# Shaping a nanobody against a GST N-terminal domain

The target is a GST N-terminal domain-containing protein, and the sequence here may be just one domain of it. The site combines strand residues, the face of a neighbouring helix and nearby loops.

Target sequence: MLELYHFESCPYCQKVRNKLEELDVSYVSHPSLQGSRNRERAKKLTAEVQFPLLVDTDRNVVMIESDDICKYLEEHYGKRKS

Starting nanobody: QVQLVESGGGLVQAGGSLRLSCAASGRTSSISDMGWFRQAPGKEREIVGAIRWRVGRTYYADSVRGRVTISRDYAQNTVYLQMNSLKPEDTAVYYCAATSIIQLTDDIEKWIFMYWGQGTQVTVSS

Predicted starting complex, target first:
Amino acid sequence: MLELYHFESCPYCQKVRNKLEELDVSYVSHPSLQGSRNRERAKKLTAEVQFPLLVDTDRNVVMIESDDICKYLEEHYGKRKS
Amino acid sequence: QVQLVESGGGLVQAGGSLRLSCAASGRTSSISDMGWFRQAPGKEREIVGAIRWRVGRTYYADSVRGRVTISRDYAQNTVYLQMNSLKPEDTAVYYCAATSIIQLTDDIEKWIFMYWGQGTQVTVSS
């Protein structure tokens, strides 16, 4: 299960959302505006809180940095042909 | 993102020792873990060991346990692999790897690395 901590006005979050759309990948959205419960949850997932934040529960990983998230999504959720 | 450059490979006699180095550059503040892998001709790449970058905890594959040590220079973004009691079976290309992914398991066989060096050849003569 992919889970994305993000907020609408965040340009780096938009980069990840665009990648998920491009790859046709479903995910759980956690809107994380300042002051929200989801932002407080994100703070418990990593010492360095940054958005977007992706959780992959199937692989037991958490990641930040939009470019890294996009690289991860392409490699592990990209097209099945190899 | 992150660039990795290995050094220290070469030819060594069986029973000898060798120290590999890997310098990271670029967006190094995002590194959560670093690791060493190797690939012998005709074999699949295998993990040798890894280090949780910020705390310095090290992990080793069973095949090399007791013969290798991973250490780091956190300030210079450099990881080292000290290999002792080398055998011809240790002959391989050794790769440095890094990731910004936070690994929630201590089973290093399942760790996911995103950045790779070009590799350095280690040859152990009998």
């Amino acid at each position: 299960m992919l889970e994305l901590y993000h907020f609408e006005s965040c340009p780096y979050c938009q980069k990840v959302r665009n990648k998920l759309e491009e790859l046709d990948v479903s995910y759980v959205s956690h809107p994380s505006l300042q002051g929200s419960r989801n932002r407080e949850r994100a703070k418990k997932l990593t010492a360095e809180v940054q958005f977007p934040l992706l959780v992959d529960t199937d692989r037991n990983v958490v990641m930040i940095e939009s470019d890294d998230i996009c690289k991860y999504l392409e490699e592990h959720y990209g097209k099945r042909k190899s | 993102q992150v660039q990795l450059v290995e050094s220290g490979g070469g030819l060594v006699q069986a029973g000898g020792s060798l120290r590999l180095s890997c310098a990271a550059s670029g967006r190094t503040s995002s590194i959560s873990d670093m690791g060493w892998f190797r690939q012998a001709p005709g074999k699949e790449r295998e993990i040798v060991g890894a280090i949780r970058w910020r705390v310095g905890r090290t992990y080793y594959a069973d095949s090399v346990r007791g013969r290798v040590t991973i250490s780091r220079d956190y300030a210079q973004n450099t990881v080292y692999l000290q290999m002792n009691s080398l055998k011809p079976e240790d002959t391989a290309v050794y790769y440095c790897a890094a990731t910004s992914i936070i690994q929630l398991t201590d089973d290093i066989e399942k760790w996911i690395f995103m950045y790779w060096g070009q590799g350095t050849q280690v040859t152990v003569s009998s």

All structures and binding outcomes here are computed rather than measured. Numbering runs sequentially along each chain, with no antibody scheme.

The nanobody's CDR3 loop supplies most of the starting interface. Its Ile102 and Leu104 form backbone hydrogen bonds with target Val62 and Asn60, while its Ile101, Ile112 and Met114 add packing. Binder Ser100 and Tyr115 hydrogen-bond to target Asp68. From CDR1 and CDR2, Arg27 and Arg54 form salt bridges with target Glu65 and Glu48. Each round alters the best design so far, called the parent.

## Round 1: I112F

I112F probably impairs binding. Binder Ile112 rests against target Arg59 and His76, whereas the variant cannot be placed reliably. The ring may be too bulky here. The parent stays.

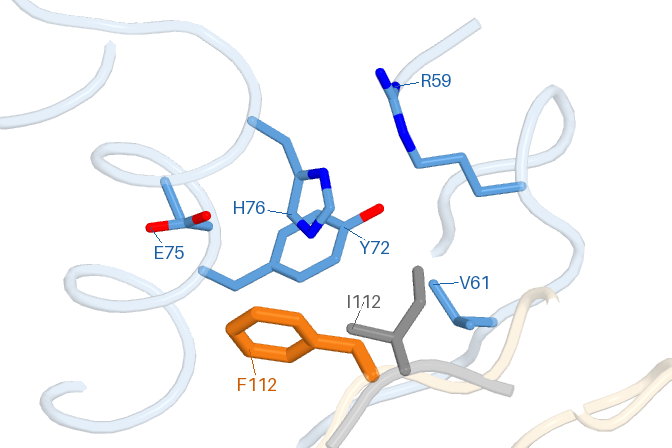
I112F near target Arg59 and His76, with the old side chain gray, the new one orange and target residues blue. Only one of the repeated predictions is pictured each time, with dashes for its possible hydrogen bonds; the text goes by what most predictions agree on, which may be fewer bonds.

## Round 2: I102F and Q103N

Introduce I102F with Q103N and what you get is a large improvement in predicted binding. Binder Phe102 keeps the backbone bond and packing with target Val62, and also reaches Thr46 and Ile64. Binder residue 103 only grazes target Asn60 and Val61, before and after. Elsewhere, binder Ile112 gains target Tyr72, while Leu104 loses target Val61.

The ring may bury more nonpolar surface, but neither swap can be credited separately. Both enter the parent.

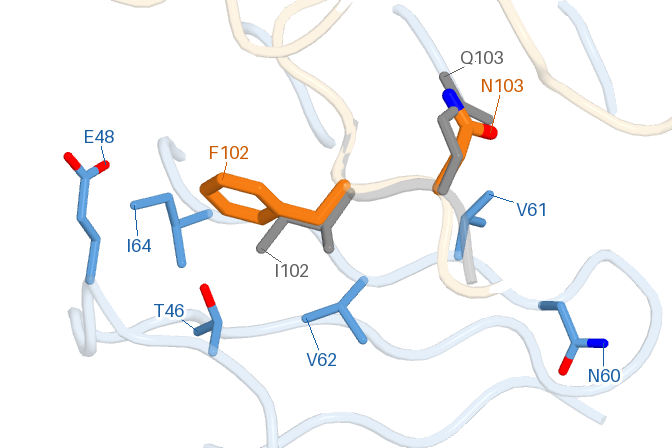
I102F and Q103N beside target Thr46, Asn60, Val62 and Ile64.

## Round 3: I101T

The thing to know about I101T is that it greatly weakens the modelled interaction. Binder Ile101 lies against target Val61, Met63 and Tyr72, and threonine keeps only the first two. A likely cost is placing a hydroxyl in a hydrophobic patch, where it gives up water for little return. The swap is dropped.

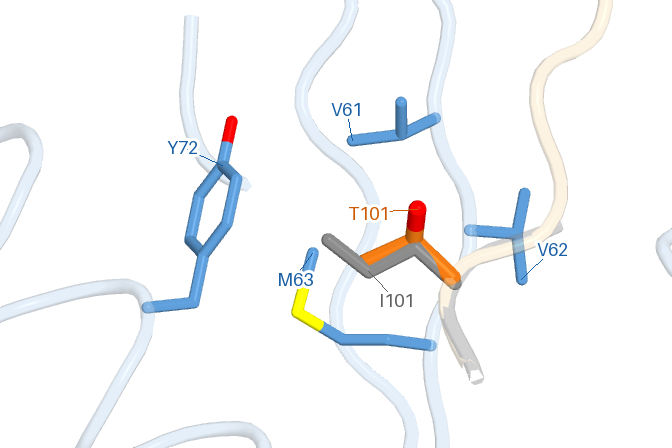
I101T among target Val61, Met63 and Tyr72.

## Round 4: S100R

S100R is predicted to make little difference to binding. The hydrogen bond to target Asp68 becomes a salt bridge, while binder Tyr115 loses its packing against target Lys71. Gain and loss may cancel, and the parent keeps serine.

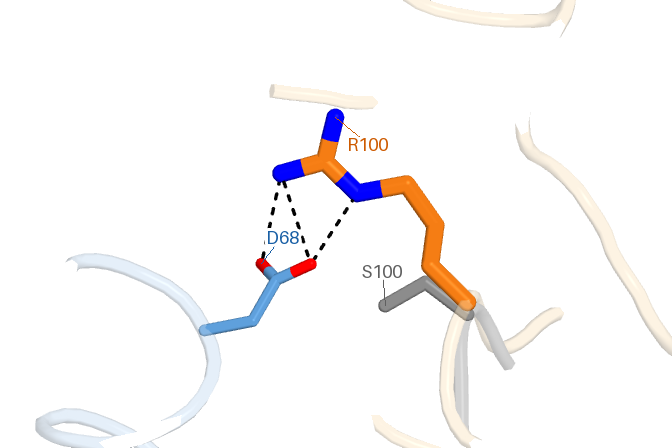
S100R beside target Asp68.

## Round 5: L104N

Introduce L104N and predicted binding declines steeply. Binder Leu104 bonds to the backbone of target Asn60 and nestles against Asn60 and Val62, but asparagine merely brushes them. Binder Ile112 also loses target Tyr72 and His76, although Phe102 and Met114 pick up target Met63. The polar replacement seems to unsettle the loop, and leucine stays.

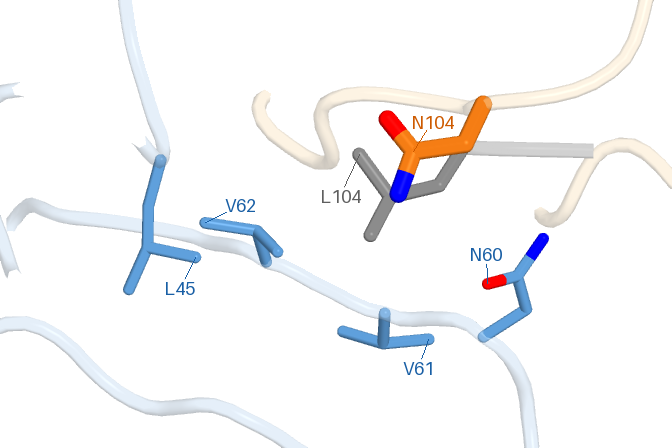
L104N near target Asn60, Val61 and Val62.

## Round 6: S100G and I101T

The thing to know about S100G with I101T is that the pair sharply weakens the computed interaction. No dependable pose emerges. Glycine removes the hydroxyl available to target Asp68, and threonine again alters the residue facing the hydrophobic patch. Because I101T is already costly alone, glycine's share is unknown. Neither is kept.

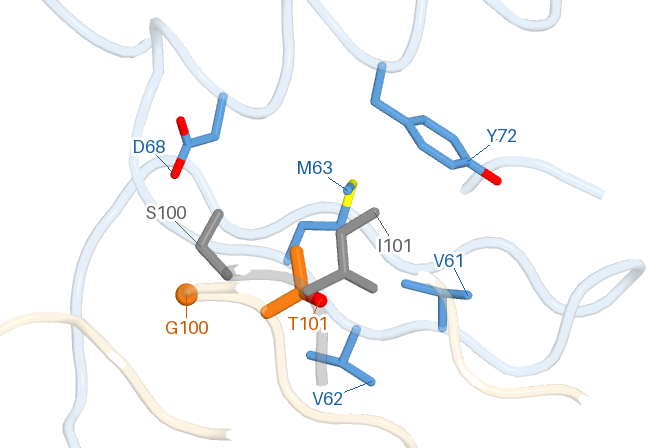
S100G and I101T near target Val61, Met63, Asp68 and Tyr72.

## Round 7: R54K

R54K is expected to leave binding about the same. Lysine preserves the salt bridge to target Glu48, suggesting that either positive side chain serves. The parent retains arginine.

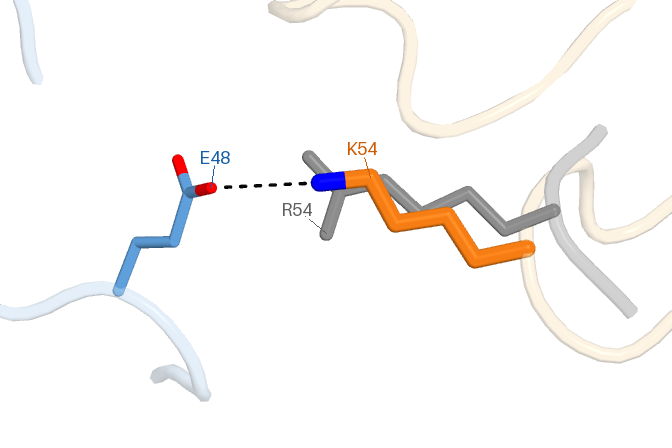
R54K opposite target Glu48.

## Round 8: L104M

Introduce L104M and what you get is a large decline in predicted binding. Methionine keeps the backbone bond to target Asn60 and the packing against Asn60 and Val62, so the contacts do not explain the result. Perhaps its flexible chain fits less snugly than branched leucine. The parent stands.

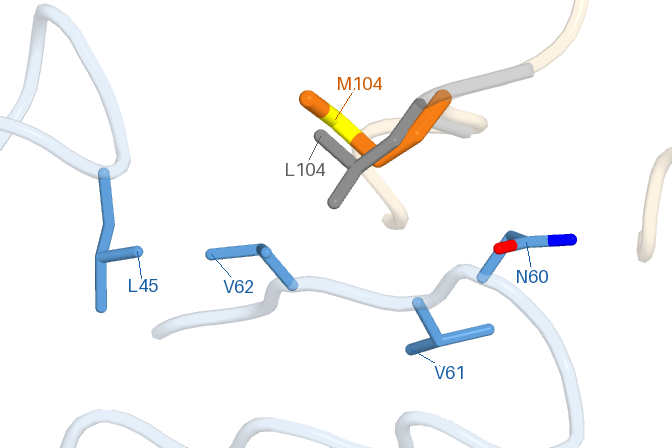
L104M beside target Asn60 and Val62.

## Round 9: L104I and T105Y

The point about L104I with T105Y is that the pair greatly weakens the modelled interaction. In the parent, Leu104 holds target Asn60 and Val62, while Thr105 just skims Asn60. The variant's placement is uncertain. Isoleucine's branching next to the backbone or tyrosine's bulk could be responsible, and both are discarded.

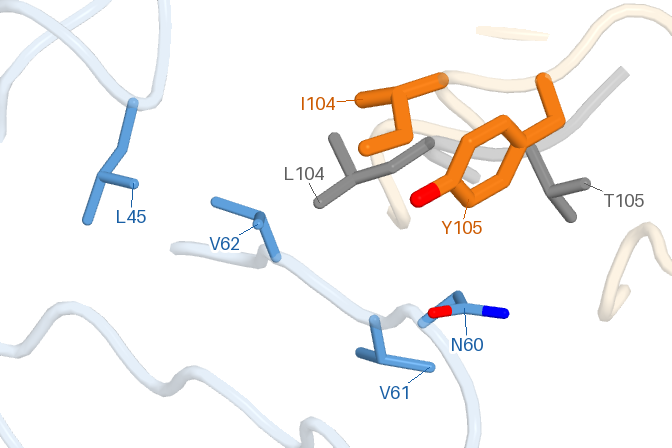
L104I and T105Y near target Asn60, Val61 and Val62.

## Round 10: I101V and K110T

I101V with K110T is predicted to improve binding. Binder Val101 keeps target Val61 and Met63 but gives up Tyr72. Binder Lys110 lightly touches target Arg59, whereas Thr110 has no lasting partner. Meanwhile, binder Leu104 regains target Val61, and Thr105 settles against target Asn60.

Valine may let the loop seat better, or removing lysine may ease repulsion from Arg59. Since valine and threonine at 101 touch the same residues, the comparison supports polarity as the trouble in round 3. Both swaps join the parent.

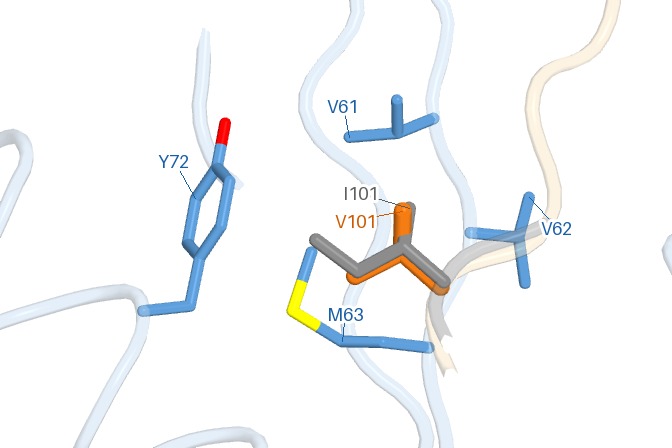
I101V among target Val61, Met63 and Tyr72.

## Round 11: S100Y and L104M

Introduce S100Y with L104M and predicted binding falls a long way. The swaps replace the partners of target Asp68 and of the Asn60 to Val62 strand, and no trustworthy pose results. Methionine's earlier penalty could account for this, leaving tyrosine's effect unresolved. Neither carries forward.

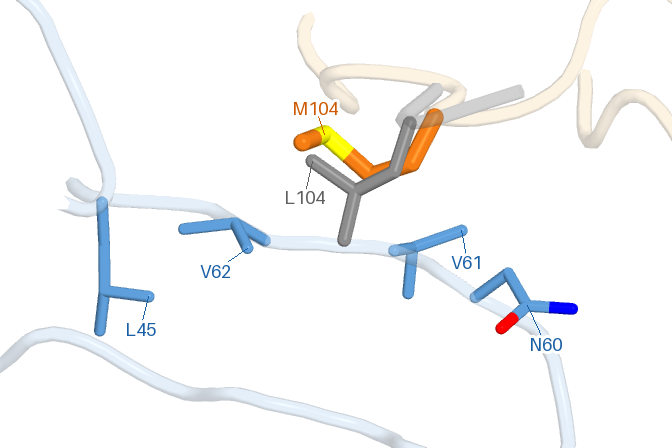
L104M alongside target Asn60, Val61 and Val62.

## Round 12: S30Y and L104I

The thing to know about S30Y with L104I is that the computed interaction becomes much weaker. Binder Ser30, in CDR1, has no stable target contact, while Leu104 lies along target Asn60, Val61 and Val62. The new contacts cannot be assigned reliably. Suspicion falls on L104I, shared with round 9, although neither round isolates it. The parent is unchanged.

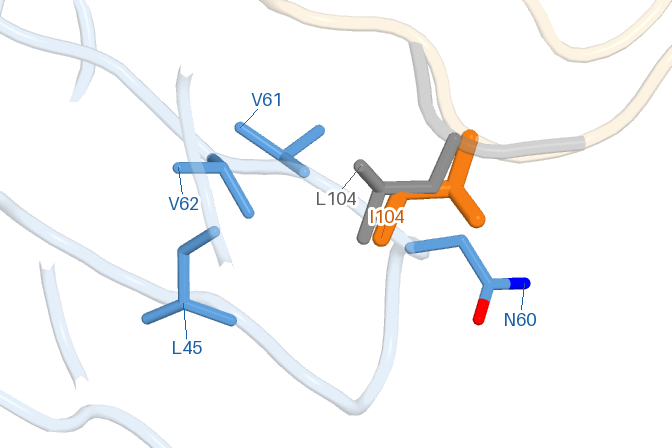
L104I alongside target Asn60, Val61 and Val62.

## Round 13: R54N and L104W

R54N with L104W is expected to impair binding severely. Binder Asn54 loses the salt bridge to target Glu48. Trp104 keeps the backbone bond, adds another hydrogen bond to target Asn60 and reaches Val55 and Thr57, but leaves Val62.

Other contacts shift too. Binder Ser30, Val101 and Asn103 gain partners, while Phe102 loses target Thr46 and Ile112 loses target Val61 and Tyr72. The lost charge pair, a loop displaced by the large ring, or both may outweigh the additions. Both swaps are dropped.

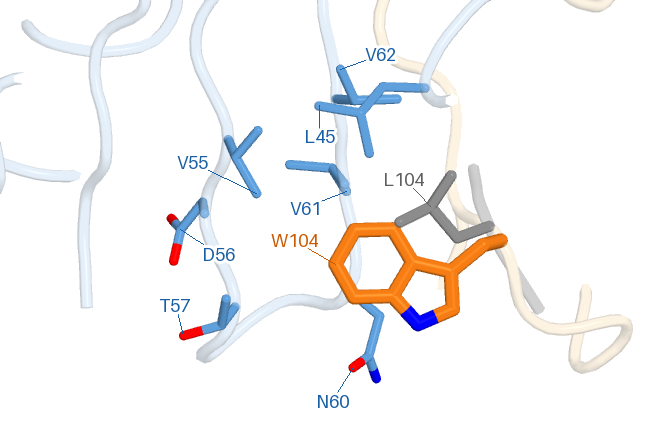
L104W near target Val55, Thr57, Asn60 and Val62.

## Round 14: R27G

Introduce R27G and what you get is a decline in predicted binding. In this parent, Arg27 forms salt bridges with target Glu65 and Asp68, whereas glycine makes no persistent contact. This acidic patch appears to favor a positive partner, and arginine stays.

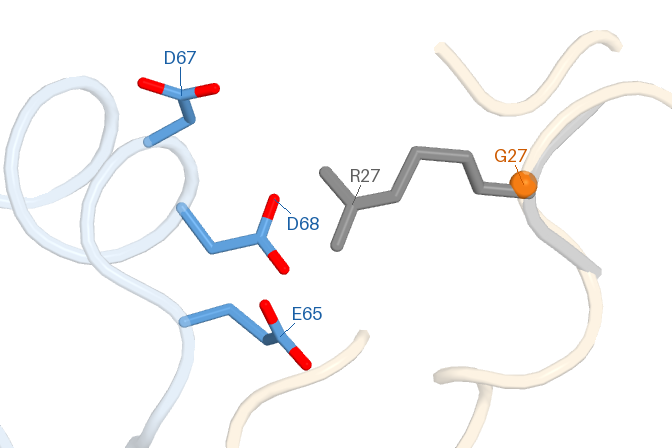
R27G opposite target Glu65, Asp67 and Asp68.

## Round 15: F102W and L104F

The point about F102W with L104F is that the pair greatly weakens the modelled interaction. Binder Phe102 and Leu104 supply the backbone bonds to target Val62 and Asn60. With both enlarged, the nanobody has no convincing placement. Crowding along the strand is plausible, though either swap could cause it. The parent stands.

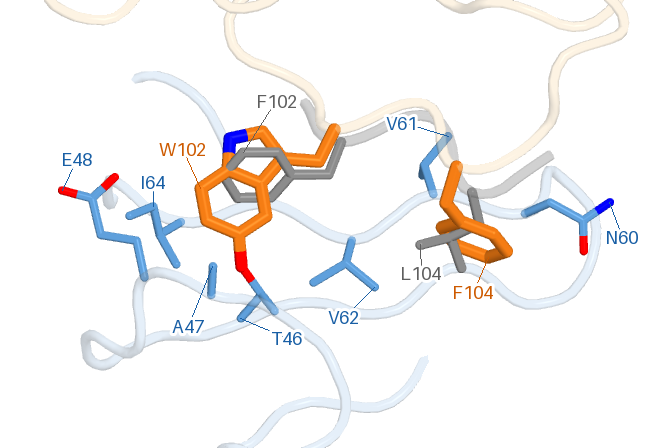
F102W and L104F near target Thr46, Asn60 and Val62.

## Round 16: M114L

M114L is predicted to improve binding. Leucine meets the same target helix residues as methionine, Asp68, Lys71 and Tyr72, so the contacts alone offer no explanation. Its less flexible side chain may fit this surface at a smaller entropic cost. The swap enters the parent.

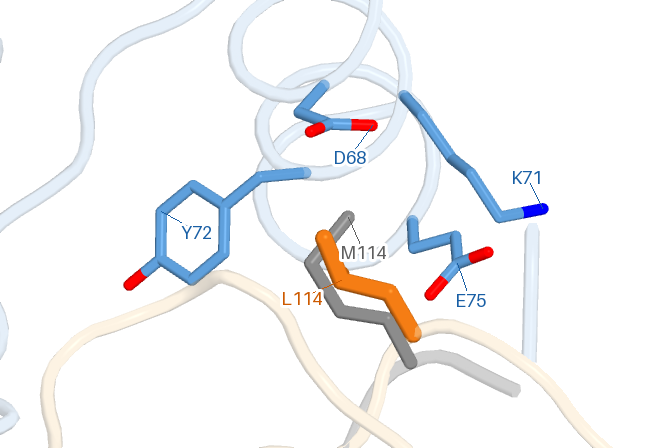
M114L against target Asp68, Lys71 and Tyr72.

## Round 17: S100R and F102I

Introduce S100R with F102I and what you get is no clear shift in predicted binding. Binder Arg100 replaces the hydrogen bond to target Asp68 with a salt bridge and packing, and binder Tyr115 also presses against Asp68. Ile102 retains phenylalanine's contacts with target Thr46 and Val62, including the backbone bond.

The ring may therefore be dispensable, or arginine may offset its loss, which cautions against crediting round 2 to phenylalanine alone. The parent is retained.

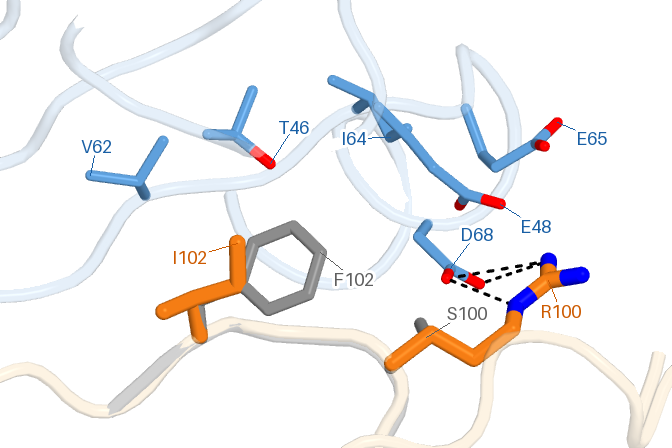
S100R and F102I near target Thr46, Val62 and Asp68.

## The final design

The best design comes from round 16 and carries I101V, I102F, Q103N, K110T and M114L. Its predicted binding is far better than the starting nanobody's, and its interface is modelled with confidence.

Final sequence: QVQLVESGGGLVQAGGSLRLSCAASGRTSSISDMGWFRQAPGKEREIVGAIRWRVGRTYYADSVRGRVTISRDYAQNTVYLQMNSLKPEDTAVYYCAATSVFNLTDDIETWIFLYWGQGTQVTVSS

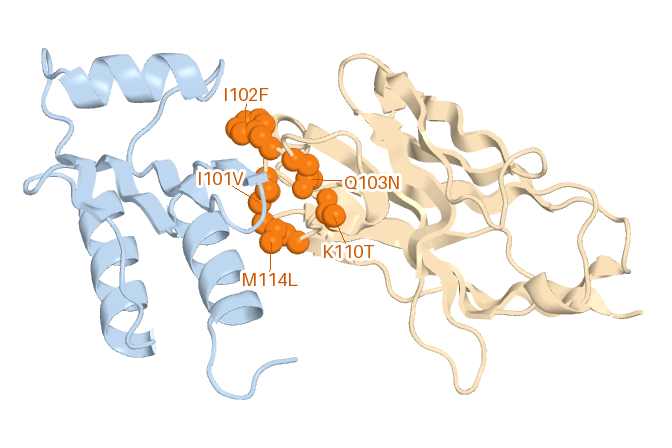
The final complex, with the target pale blue, the binder pale orange and side chains that differ from the start as orange spheres.

## What this target wants from a binder

The predictions favor a CDR3 that pairs with target Val62 and Asn60 through the backbones of binder residues 102 and 104. Position 102 suits a hydrophobic side chain, either phenylalanine or, alongside Arg100, isoleucine. Position 104 calls for leucine, since every design replacing it, alone or with another swap, fares far worse. Position 101 prefers valine or isoleucine against target Val61 and Met63.

Along the target helix, the models favor binder Ile112 and Leu114, with Tyr115 and either serine or arginine at 100 engaging target Asp68. At the acidic loop residues, they favor binder Arg27 opposite Glu65 and accept arginine or lysine at 54 opposite Glu48.

The changes they discourage are a polar side chain at 101, phenylalanine at 112, removal of the arginine at 27, and even seemingly conservative replacements of Leu104.